# Reading a designed interface on 3-keto-5-aminohexanoate cleavage enzyme, change by change

The target is 3-keto-5-aminohexanoate cleavage enzyme, which takes part in bacterial lysine fermentation; the sequence used here may be only one domain of it. The binder is a minibinder of 65 residues.

Target sequence: MAAFNMGSMNYAIYSKKAKKFHWNTIFQNSFDDMIFYVEKMNEAGTIPEMECFDTGHIHNAQPLREMGLVPDNAVYSLVMGVLGGIPASTENLMHQIRQVPDGRHWQVIGISRKQWQLAAVAITMGGSFRVGLEDNFYLPNGEMAKSNGECVDAGVHLTHTMGREVATIDEAREMLNIPLVSPQATVNSQ

Starting binder sequence: MRVDFNEEIAELIKDMTVSQLPDYFEKKKYEIYVMEDDEGEPAGLVVVKGNERVNIHFDDGLELD

In silico complex, binder last:
């Protein structure tokens, strides 16, 4: 599975304390760019992960579906909380979920400290969510996580608290969208 | 700054400032996500390419060029 952005957006590092942009640009991904990427993924037999930073990015998948470029197993990744896209809130996540066509796979990617609130919504709505140091540095209590193991433990605990069962380590990893076989982050062949 | 999950990238960027990082990674076709602290200030970057993900933690306070 490989990720690509479902459109263009403003992209920046902004400090409200300094009232200053340290860096900003336009992340460009036109319809021609999206077609190019999804065709390459299809040629390689790779499942497309469609990263949607706002409602318009979800809508952009419609022409690609009509062209026959989006396989049925493609995933809508609802990215929440990146400046330039939709702010991270439970209300906004529900709006994004409603925009995903019925029967399509979706997951939430909560950036930073909002990850855990959004994970609770995904559990409630029967969707997938991603946890780990790749998307967030912080545990639910606000302390910085020291390992991916701490993030997984917190995700399992949240799932149990919400009244769902976790039968195996492999099942927990699927629910939390964590690789079932650790390809080792130390496998630096990428 | 501190880099998690990739010591080779840590060595390559060790002398860069925060403002230099987005251009470096964009040229190499990484996606870049800004992480915030509990006050909403930039605290780090997550950079992604395919299955590769790297966390870059900024020093206390945001370094300026």
């Amino acid at each position: 599975m490989a990720a690509f952005n479902m459109g263009s957006m403003n992209y920046a590092i902004y400090s409200k304390k300094a009232k200053k942009f340290h860096w900003n640009t336009i992340f460009q991904n036109s319809f021609d760019d999206m077609i190019f990427y999804v065709e390459k993924m299809n040629e390689a037999g790779t499942i497309p992960e469609m990263e949607c930073f706002d409602t318009g990015h979800i809508h952009n998948a419609q022409p690609l579906r009509e062209m026959g470029l989006v396989p049925d197993n493609a995933v809508y990744s609802l990215v929440m909380g990146v400046l330039g896209g939709i702010p991270a809130s439970t209300e906004n996540l529900m709006h994004q979920i409603r925009q995903v066509p019925d029967g399509r796979h979706w997951q939430v990617i909560g950036i930073s400290r909002k990850q855990w609130q959004l994970a609770a919504v995904a559990i409630t709505m029967g969707g997938s969510f991603r946890v780990g140091l790749e998307d967030n540095f912080y545990l639910p209590n606000g302390e910085m996580a020291k390992s991916n193991g701490e993030c997984v433990d917190a995700g399992v605990h949240l799932t149990h608290t919400m009244g769902r069962e976790v039968a195996t380590i492999d099942e927990a990893r699927e629910m939390l969208n964590i690789p079932l076989v650790s390809p080792q982050a130390t496998v630096n062949s990428q | 700054m501190r880099v998690d999950f990739n010591e080779e990238i840590a060595e390559l960027i060790k002398d860069m400032t925060v403002s230099q990082l987005p251009d470096y990674f964009e040229k190499k076709k990484y996606e870049i996500y800004v992480m915030e602290d509990d006050e909403g200030e930039p605290a780090g970057l997550v950079v992604v390419k395919g299955n590769e993900r790297v966390n870059i933690h900024f020093d206390d306070g945001l370094e300026l060029d």

The site is mostly the edges and faces of target strands, with nearby loops. It mixes greasy and aromatic residues (Phe4, Ile13, Trp23, Phe27, Phe53, Ile111) with charged ones: Lys16, Lys17 and Arg113 on one side of the ledger, Asp33, Glu51 and Glu134 on the other.

Every structure here is a model, and every effect on binding comes from a computed interface score, not an experiment. The starting binder's modelled placement is too uncertain for its contacts to be read. Each round alters the working design, meaning the best-scoring one so far.

## Round 1: p.Asp37Arg and p.Glu52Lys

What happens when two acidic residues, one in a loop and one on strand 4, both become basic?

Result: The variant scores below the starting design, which stays the working design. Neither version docks reliably enough to show what these residues touch, so the contacts cannot explain the drop.

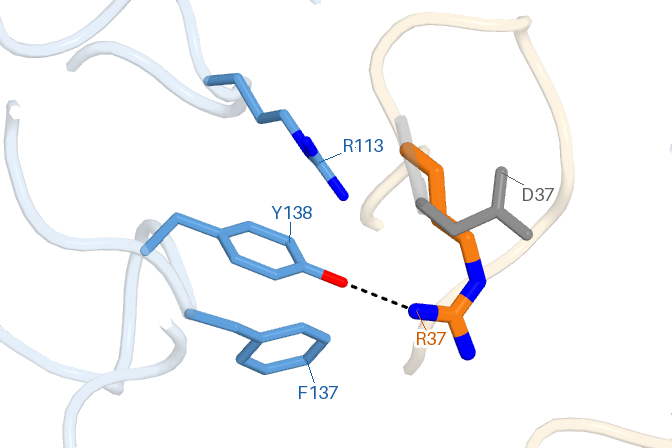
Close-up of p.Asp37Arg near the target's Arg113, Phe137 and Tyr138, with the old side chain in gray, the new one in orange and target residues in blue. The close-ups each come from a single predicted structure, whose polar contacts are dashed; only those that persist from model to model count as bonds in the text.

## Round 2: p.Glu31Ile

Does strand 2 do better with a greasy residue in place of a charged one at position 31?

Result: Yes, this is a better predicted binder, and it becomes the working design. The old glutamate had no readable contacts. Ile31 now nestles against the target's Ala3, Phe4, Asn5, Glu51 and Phe53. A nonpolar side chain probably suits this largely greasy patch better than a charged one.

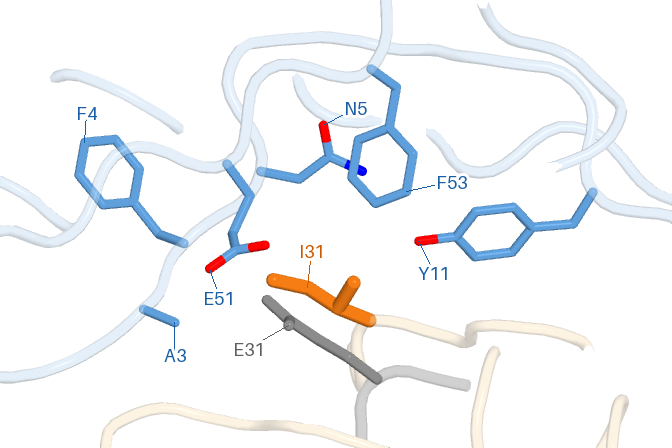
Close-up of p.Glu31Ile beside the target's Ala3, Phe4, Asn5, Tyr11, Glu51 and Phe53.

## Round 3: p.Glu41Val

Can the same kind of swap, acid to aliphatic, work in the loop at position 41?

Result: It scores below the working design and is dropped. Glu41 hydrogen-bonds to the target's Ser15 and to the backbone of Lys16 and Lys17, and lies against all three. With Val41, the model no longer places the residue with confidence. Valine's side chain can neither hydrogen-bond nor offer a negative charge to the two lysines, which likely matters here.

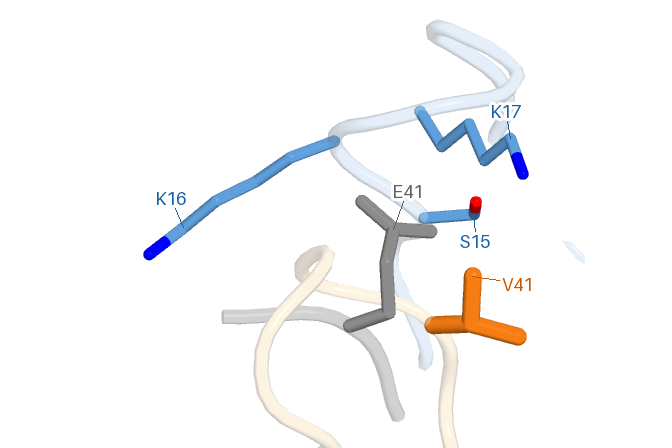
Close-up of p.Glu41Val beside the target's Ser15, Lys16 and Lys17.

## Round 4: p.Glu26Ser

What if helix 2 carries a small, neutral serine at position 26 instead of glutamate?

Result: The variant scores above the working design and replaces it. Glu26 rested on the target's Trp23 and Thr25; Ser26 keeps only Trp23. Meanwhile the binder's Lys29 gains a salt bridge with the target's Asp33. Removing a negative charge close by in sequence may leave Lys29 freer to make that pairing.

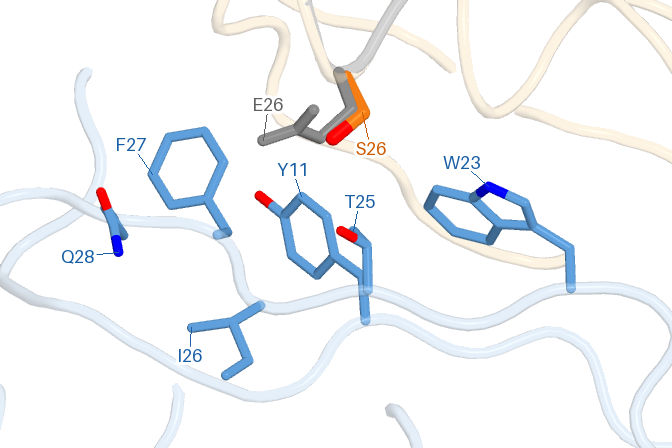
Close-up of p.Glu26Ser with the target's Tyr11, Trp23, Thr25, Ile26, Phe27 and Gln28.

## Round 5: p.Tyr33Pro and p.Pro42Gly

How does the binder respond when strand 2 receives a proline and a loop loses one?

Result: It is a far poorer predicted binder, so the working design stands. Tyr33 hydrogen-bonds to the target's Glu51 and packs against Phe53, Val79 and Ile111, while Pro42 covers Ile13, Tyr14 and Ser15. Neither replacement is placed with confidence. Proline fits poorly within a strand, a likely contributor, but the pair cannot be split into separate effects.

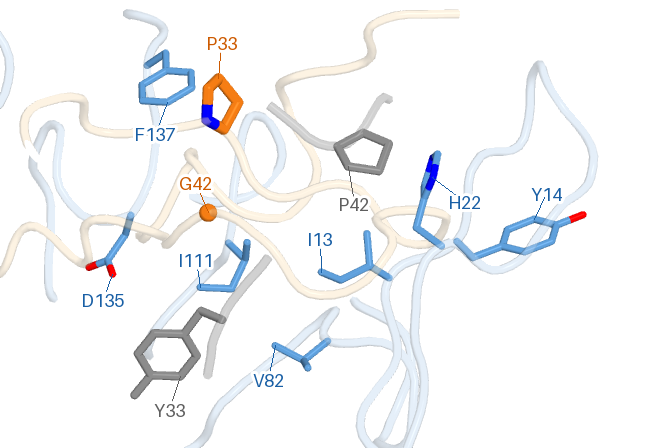
Close-up of p.Tyr33Pro and p.Pro42Gly, laid onto the earlier design's pose, with the target's Ile13, Tyr14, His22, Val82, Ile111, Asp135 and Phe137.

## Round 6: p.Asp23Phe

Would an aromatic ring serve better than an acid at position 23 on helix 2?

Result: No; it scores below the working design and is not kept. Asp23 hydrogen-bonds to the target's Trp23, whereas Phe23 makes only slight contact with it. Elsewhere, Pro42 loses its packing on Ser15. Phenylalanine's side chain cannot replace the hydrogen bond, which may be the main cost.

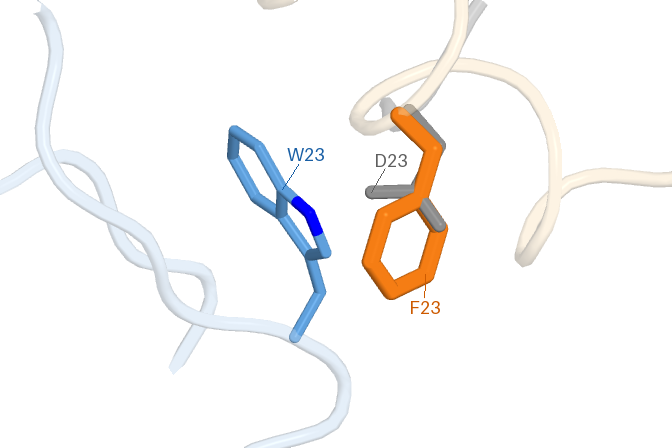
Close-up of p.Asp23Phe beside the target's Trp23.

## Round 7: p.Asp23Asn

Does position 23 need its negative charge, or is a neutral polar residue enough?

Result: The score is essentially unchanged, and the working design keeps Asp23. Asn23 also hydrogen-bonds to the target's Trp23. This suggests that the hydrogen bond counts for more than the charge.

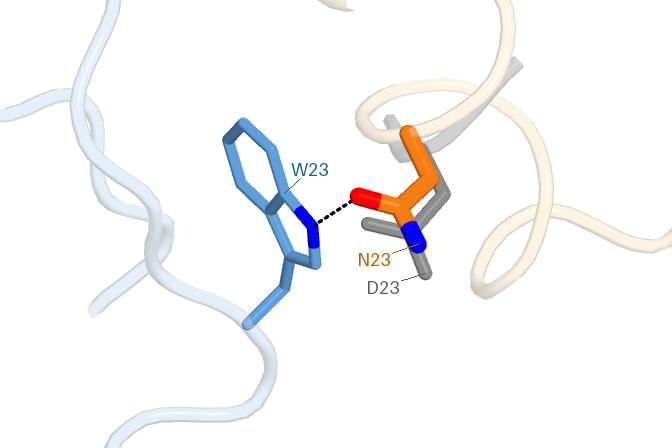
Close-up of p.Asp23Asn beside the target's Trp23.

## Round 8: p.Asp38Glu

Does a slightly longer acid help in the loop at position 38?

Result: It scores level with the working design, which is retained. Asp38 packs on the target's Tyr138 and hydrogen-bonds to it through its own backbone. Glu38 still packs on Tyr138 but trades that hydrogen bond for packing and a salt bridge with Arg113. The gain and the loss may roughly cancel.

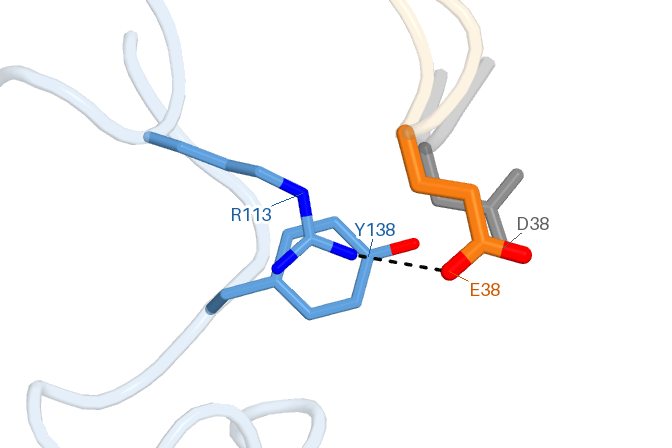
Close-up of p.Asp38Glu beside the target's Arg113 and Tyr138.

## Round 9: p.Glu36Arg

What does reversing the charge at position 36, on strand 2, do?

Result: The arginine variant is a poorer predicted binder and is set aside. Glu36 uses its backbone to hydrogen-bond with the target's Ser112; Arg36 instead reaches the backbone of Tyr14 with its side chain. The binder's Arg53 gains a salt bridge with the target's Glu49, but Ser26 no longer packs on Trp23. With gains and losses mixed, the contacts do not settle why the score falls.

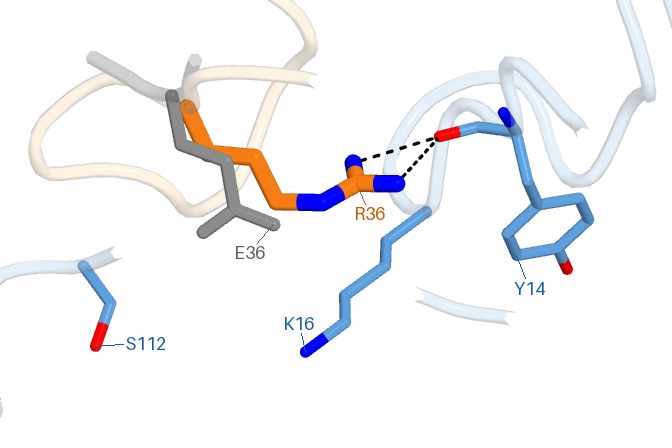
Close-up of p.Glu36Arg with the target's Tyr14, Lys16 and Ser112.

## Round 10: p.Pro22Arg and p.Lys29Glu

Can helix 2 take an arginine at position 22 while the loop at 29 switches from basic to acidic?

Result: This pair scores far below the working design, which remains in place. Pro22 packs on the target's Ile13 and Trp23. Lys29 packs on Phe27, hydrogen-bonds to the backbone of Gln28 and forms a salt bridge with Asp33. Neither new residue has a dependable placement. Glu29 would put like charge near Asp33, a plausible problem, though the two changes' shares are unknown.

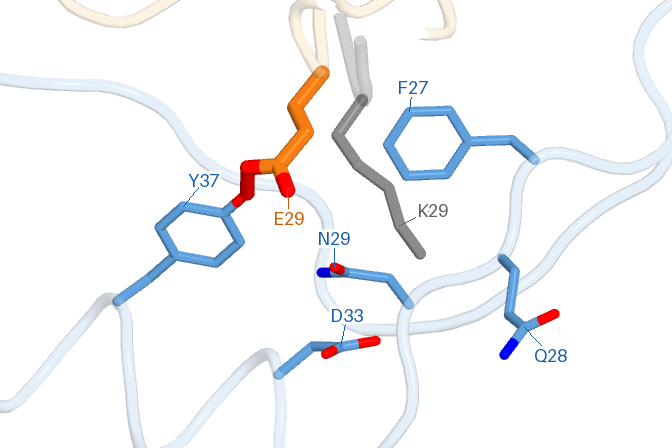
Close-up of p.Lys29Glu with the target's Phe27, Gln28, Asn29, Asp33 and Tyr37.

## Round 11: p.Pro22Gly

What if position 22 gives up its side chain altogether?

Result: The glycine variant scores above the working design and takes over. Oddly, local contact shrinks: Pro22 packed on the target's Ile13 and Trp23, while Gly22 only grazes Trp23. The binder's Asp38 gains a salt bridge with Arg113, yet a similar one in Round 8 brought no benefit. The contacts leave this improvement largely unexplained.

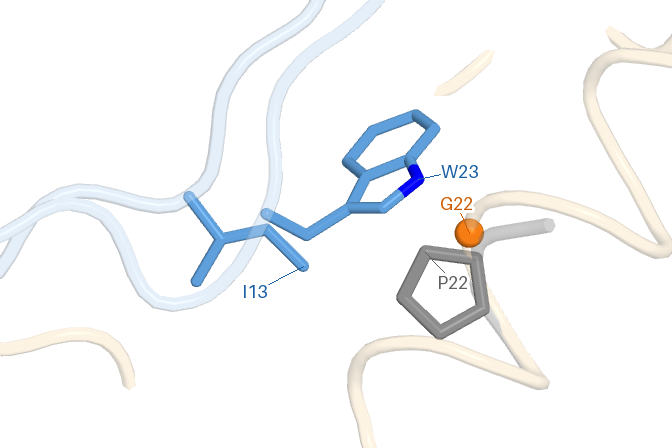
Close-up of p.Pro22Gly beside the target's Ile13 and Trp23.

## Round 12: p.Asp23Tyr and p.Lys29Tyr

Could two tyrosines, at positions 23 and 29, replace a pair of charged residues?

Result: The double change scores below the working design and goes no further. Tyr23 makes light contact with the target's Trp23, without Asp23's hydrogen bond. Tyr29 touches Phe27, Gln28 and Tyr37 only lightly, and Lys29's salt bridge with Asp33 is gone. Val18 newly packs on His22. Losing polar and charged partnerships probably outweighs that, but neither tyrosine can be blamed alone.

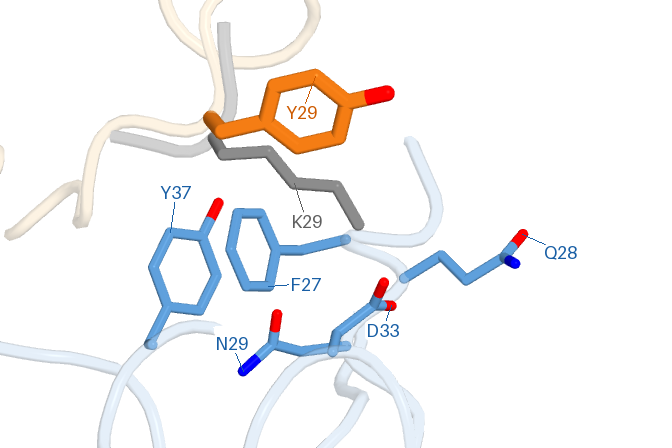
Close-up of p.Lys29Tyr with the target's Phe27, Gln28, Asn29, Asp33 and Tyr37.

## Round 13: p.Asp4Glu and p.Lys29Arg

What if both positions keep their charge but change its carrier, at 4 on strand 1 and 29 in the loop?

Result: Together they make a better predicted binder, now the working design. Asp4 had no lasting target contact, and Glu4 meets Leu133 only marginally. Arg29 keeps the packing on Phe27 and the hydrogen bond to Gln28's backbone. It trades the Asp33 salt bridge for hydrogen bonds to Asn29 and Tyr37. Arginine's greater hydrogen-bonding capacity may help, although the pair was not tested separately.

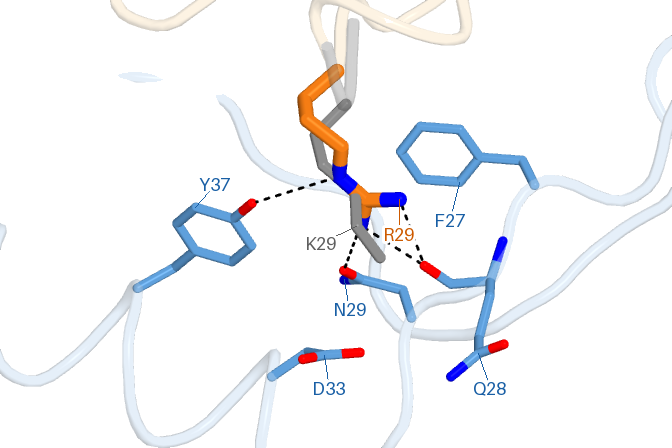
Close-up of p.Lys29Arg with the target's Phe27, Gln28, Asn29, Asp33 and Tyr37.

## Round 14: p.Pro42Ile

Is the loop proline at 42 replaceable by a greasy residue of another shape?

Result: Isoleucine scores below the working design, so Pro42 stays. Both residues pack on the target's Ile13, Tyr14 and Ser15. The differences lie elsewhere: Tyr30's backbone hydrogen bond to Tyr11, Ile31's packing on Ala3 and Glu39's salt bridge with Lys17 all disappear, while Ser19 gains a hydrogen bond to His22's backbone. Proline's stiffness may help hold the loop in shape.

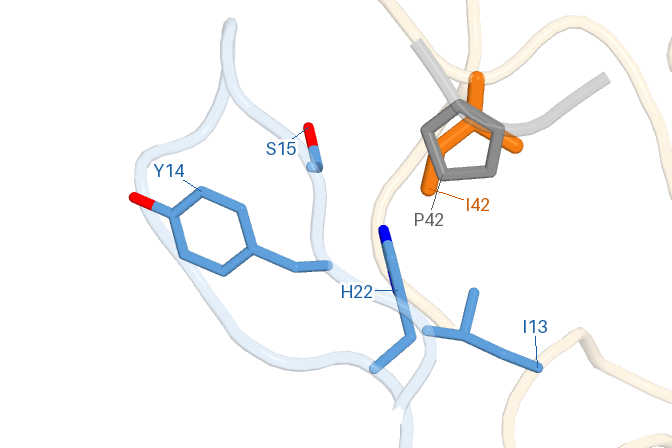
Close-up of p.Pro42Ile with the target's Ile13, Tyr14, Ser15 and His22.

## Round 15: p.Val18Ile and p.Leu64Val

Does trimming position 64, in a loop near the C-terminus, while enlarging position 18 on helix 2 matter?

Result: Barely; the score matches that of the working design, which is left as it was. Residue 18 packs on the target's Ile13 and His22 either way, and residue 64 on His22. Similar greasy side chains appear interchangeable here.

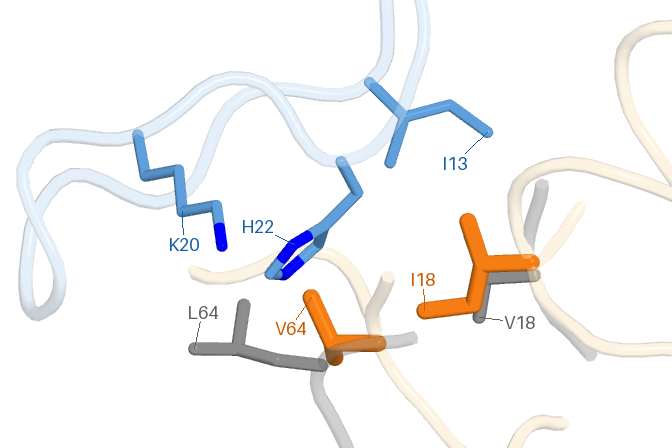
Close-up of p.Val18Ile and p.Leu64Val with the target's Ile13, Lys20 and His22.

## Round 16: p.Leu62Met and p.Leu64Val

What if the valine at 64 is instead paired with methionine at 62, in the same loop?

Result: This pair scores above the working design and is carried forward. Leu62 brushed the target's His22, while Met62 has no steady contact; Val64 packs on His22 as leucine did. Ser19 now packs on Trp23. These modest shifts do not clearly explain the gain, and neither change can be credited alone.

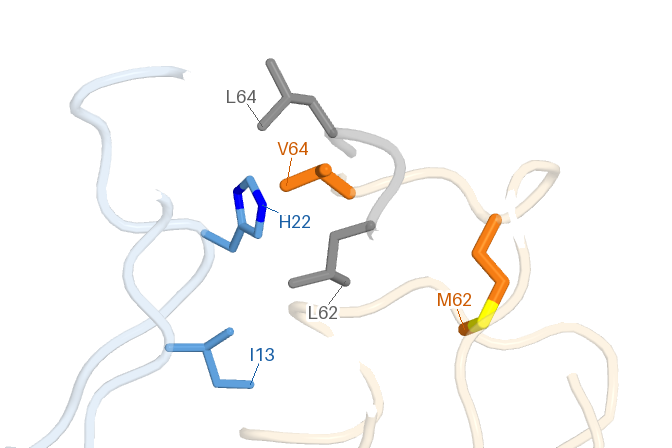
Close-up of p.Leu62Met and p.Leu64Val with the target's Ile13 and His22.

## The final design

The Round 16 variant is the best overall: a far better predicted binder than the starting design, with a confidently modelled interface.

Final binder sequence: MRVEFNEEIAELIKDMTVSQLGDYFSKKRYIIYVMEDDEGEPAGLVVVKGNERVNIHFDDGMEVD

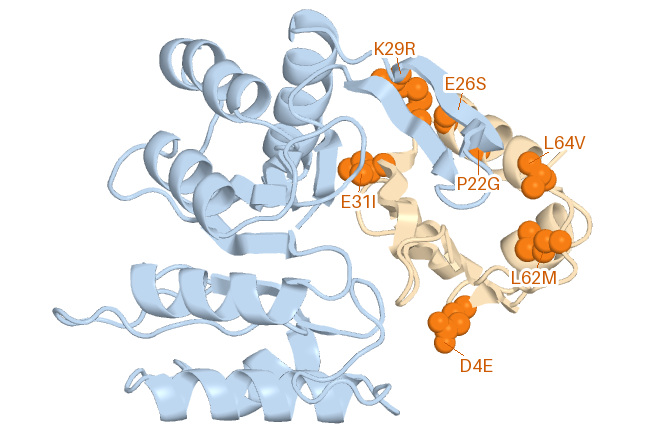
The whole final complex, with the target in pale blue, the binder in pale orange and the side chains that differ from the start as orange spheres.

## What this target wants from a binder

The predictions favor a greasy center on strand 2. Ile31 covers the target's Ala3, Phe4 and Phe53, and glutamate scored worse there. Tyr33 adds packing and a hydrogen bond to Glu51; its loss was tested only alongside a change at 42, so its own weight is uncertain. Met35, never varied, packs on Ile111 and Phe137.

Around that center, charge and polarity should match the neighbors. An acid at 41 suits the stretch from Ser15 to Lys17, and valine there scored worse. Position 23 favors a side chain that hydrogen-bonds to Trp23: aspartate and asparagine score alike, while phenylalanine falls behind. Position 29 appears to want a basic residue. Glutamate and tyrosine both did worse there and arginine did better, but always with a second change present.

Shape matters too. Proline is favored at 42 over isoleucine, serine over glutamate at 26, and glycine over proline at 22, even though glycine touches less. Positions 18 and 64 accept similar aliphatic residues against His22.

What to avoid, by these predictions, is removing the acid facing the lysines, placing an acid near Asp33, or giving up the hydrogen bond to Trp23 for a bare ring. Counting contacts alone is also risky, since some of the gains here came without more of them.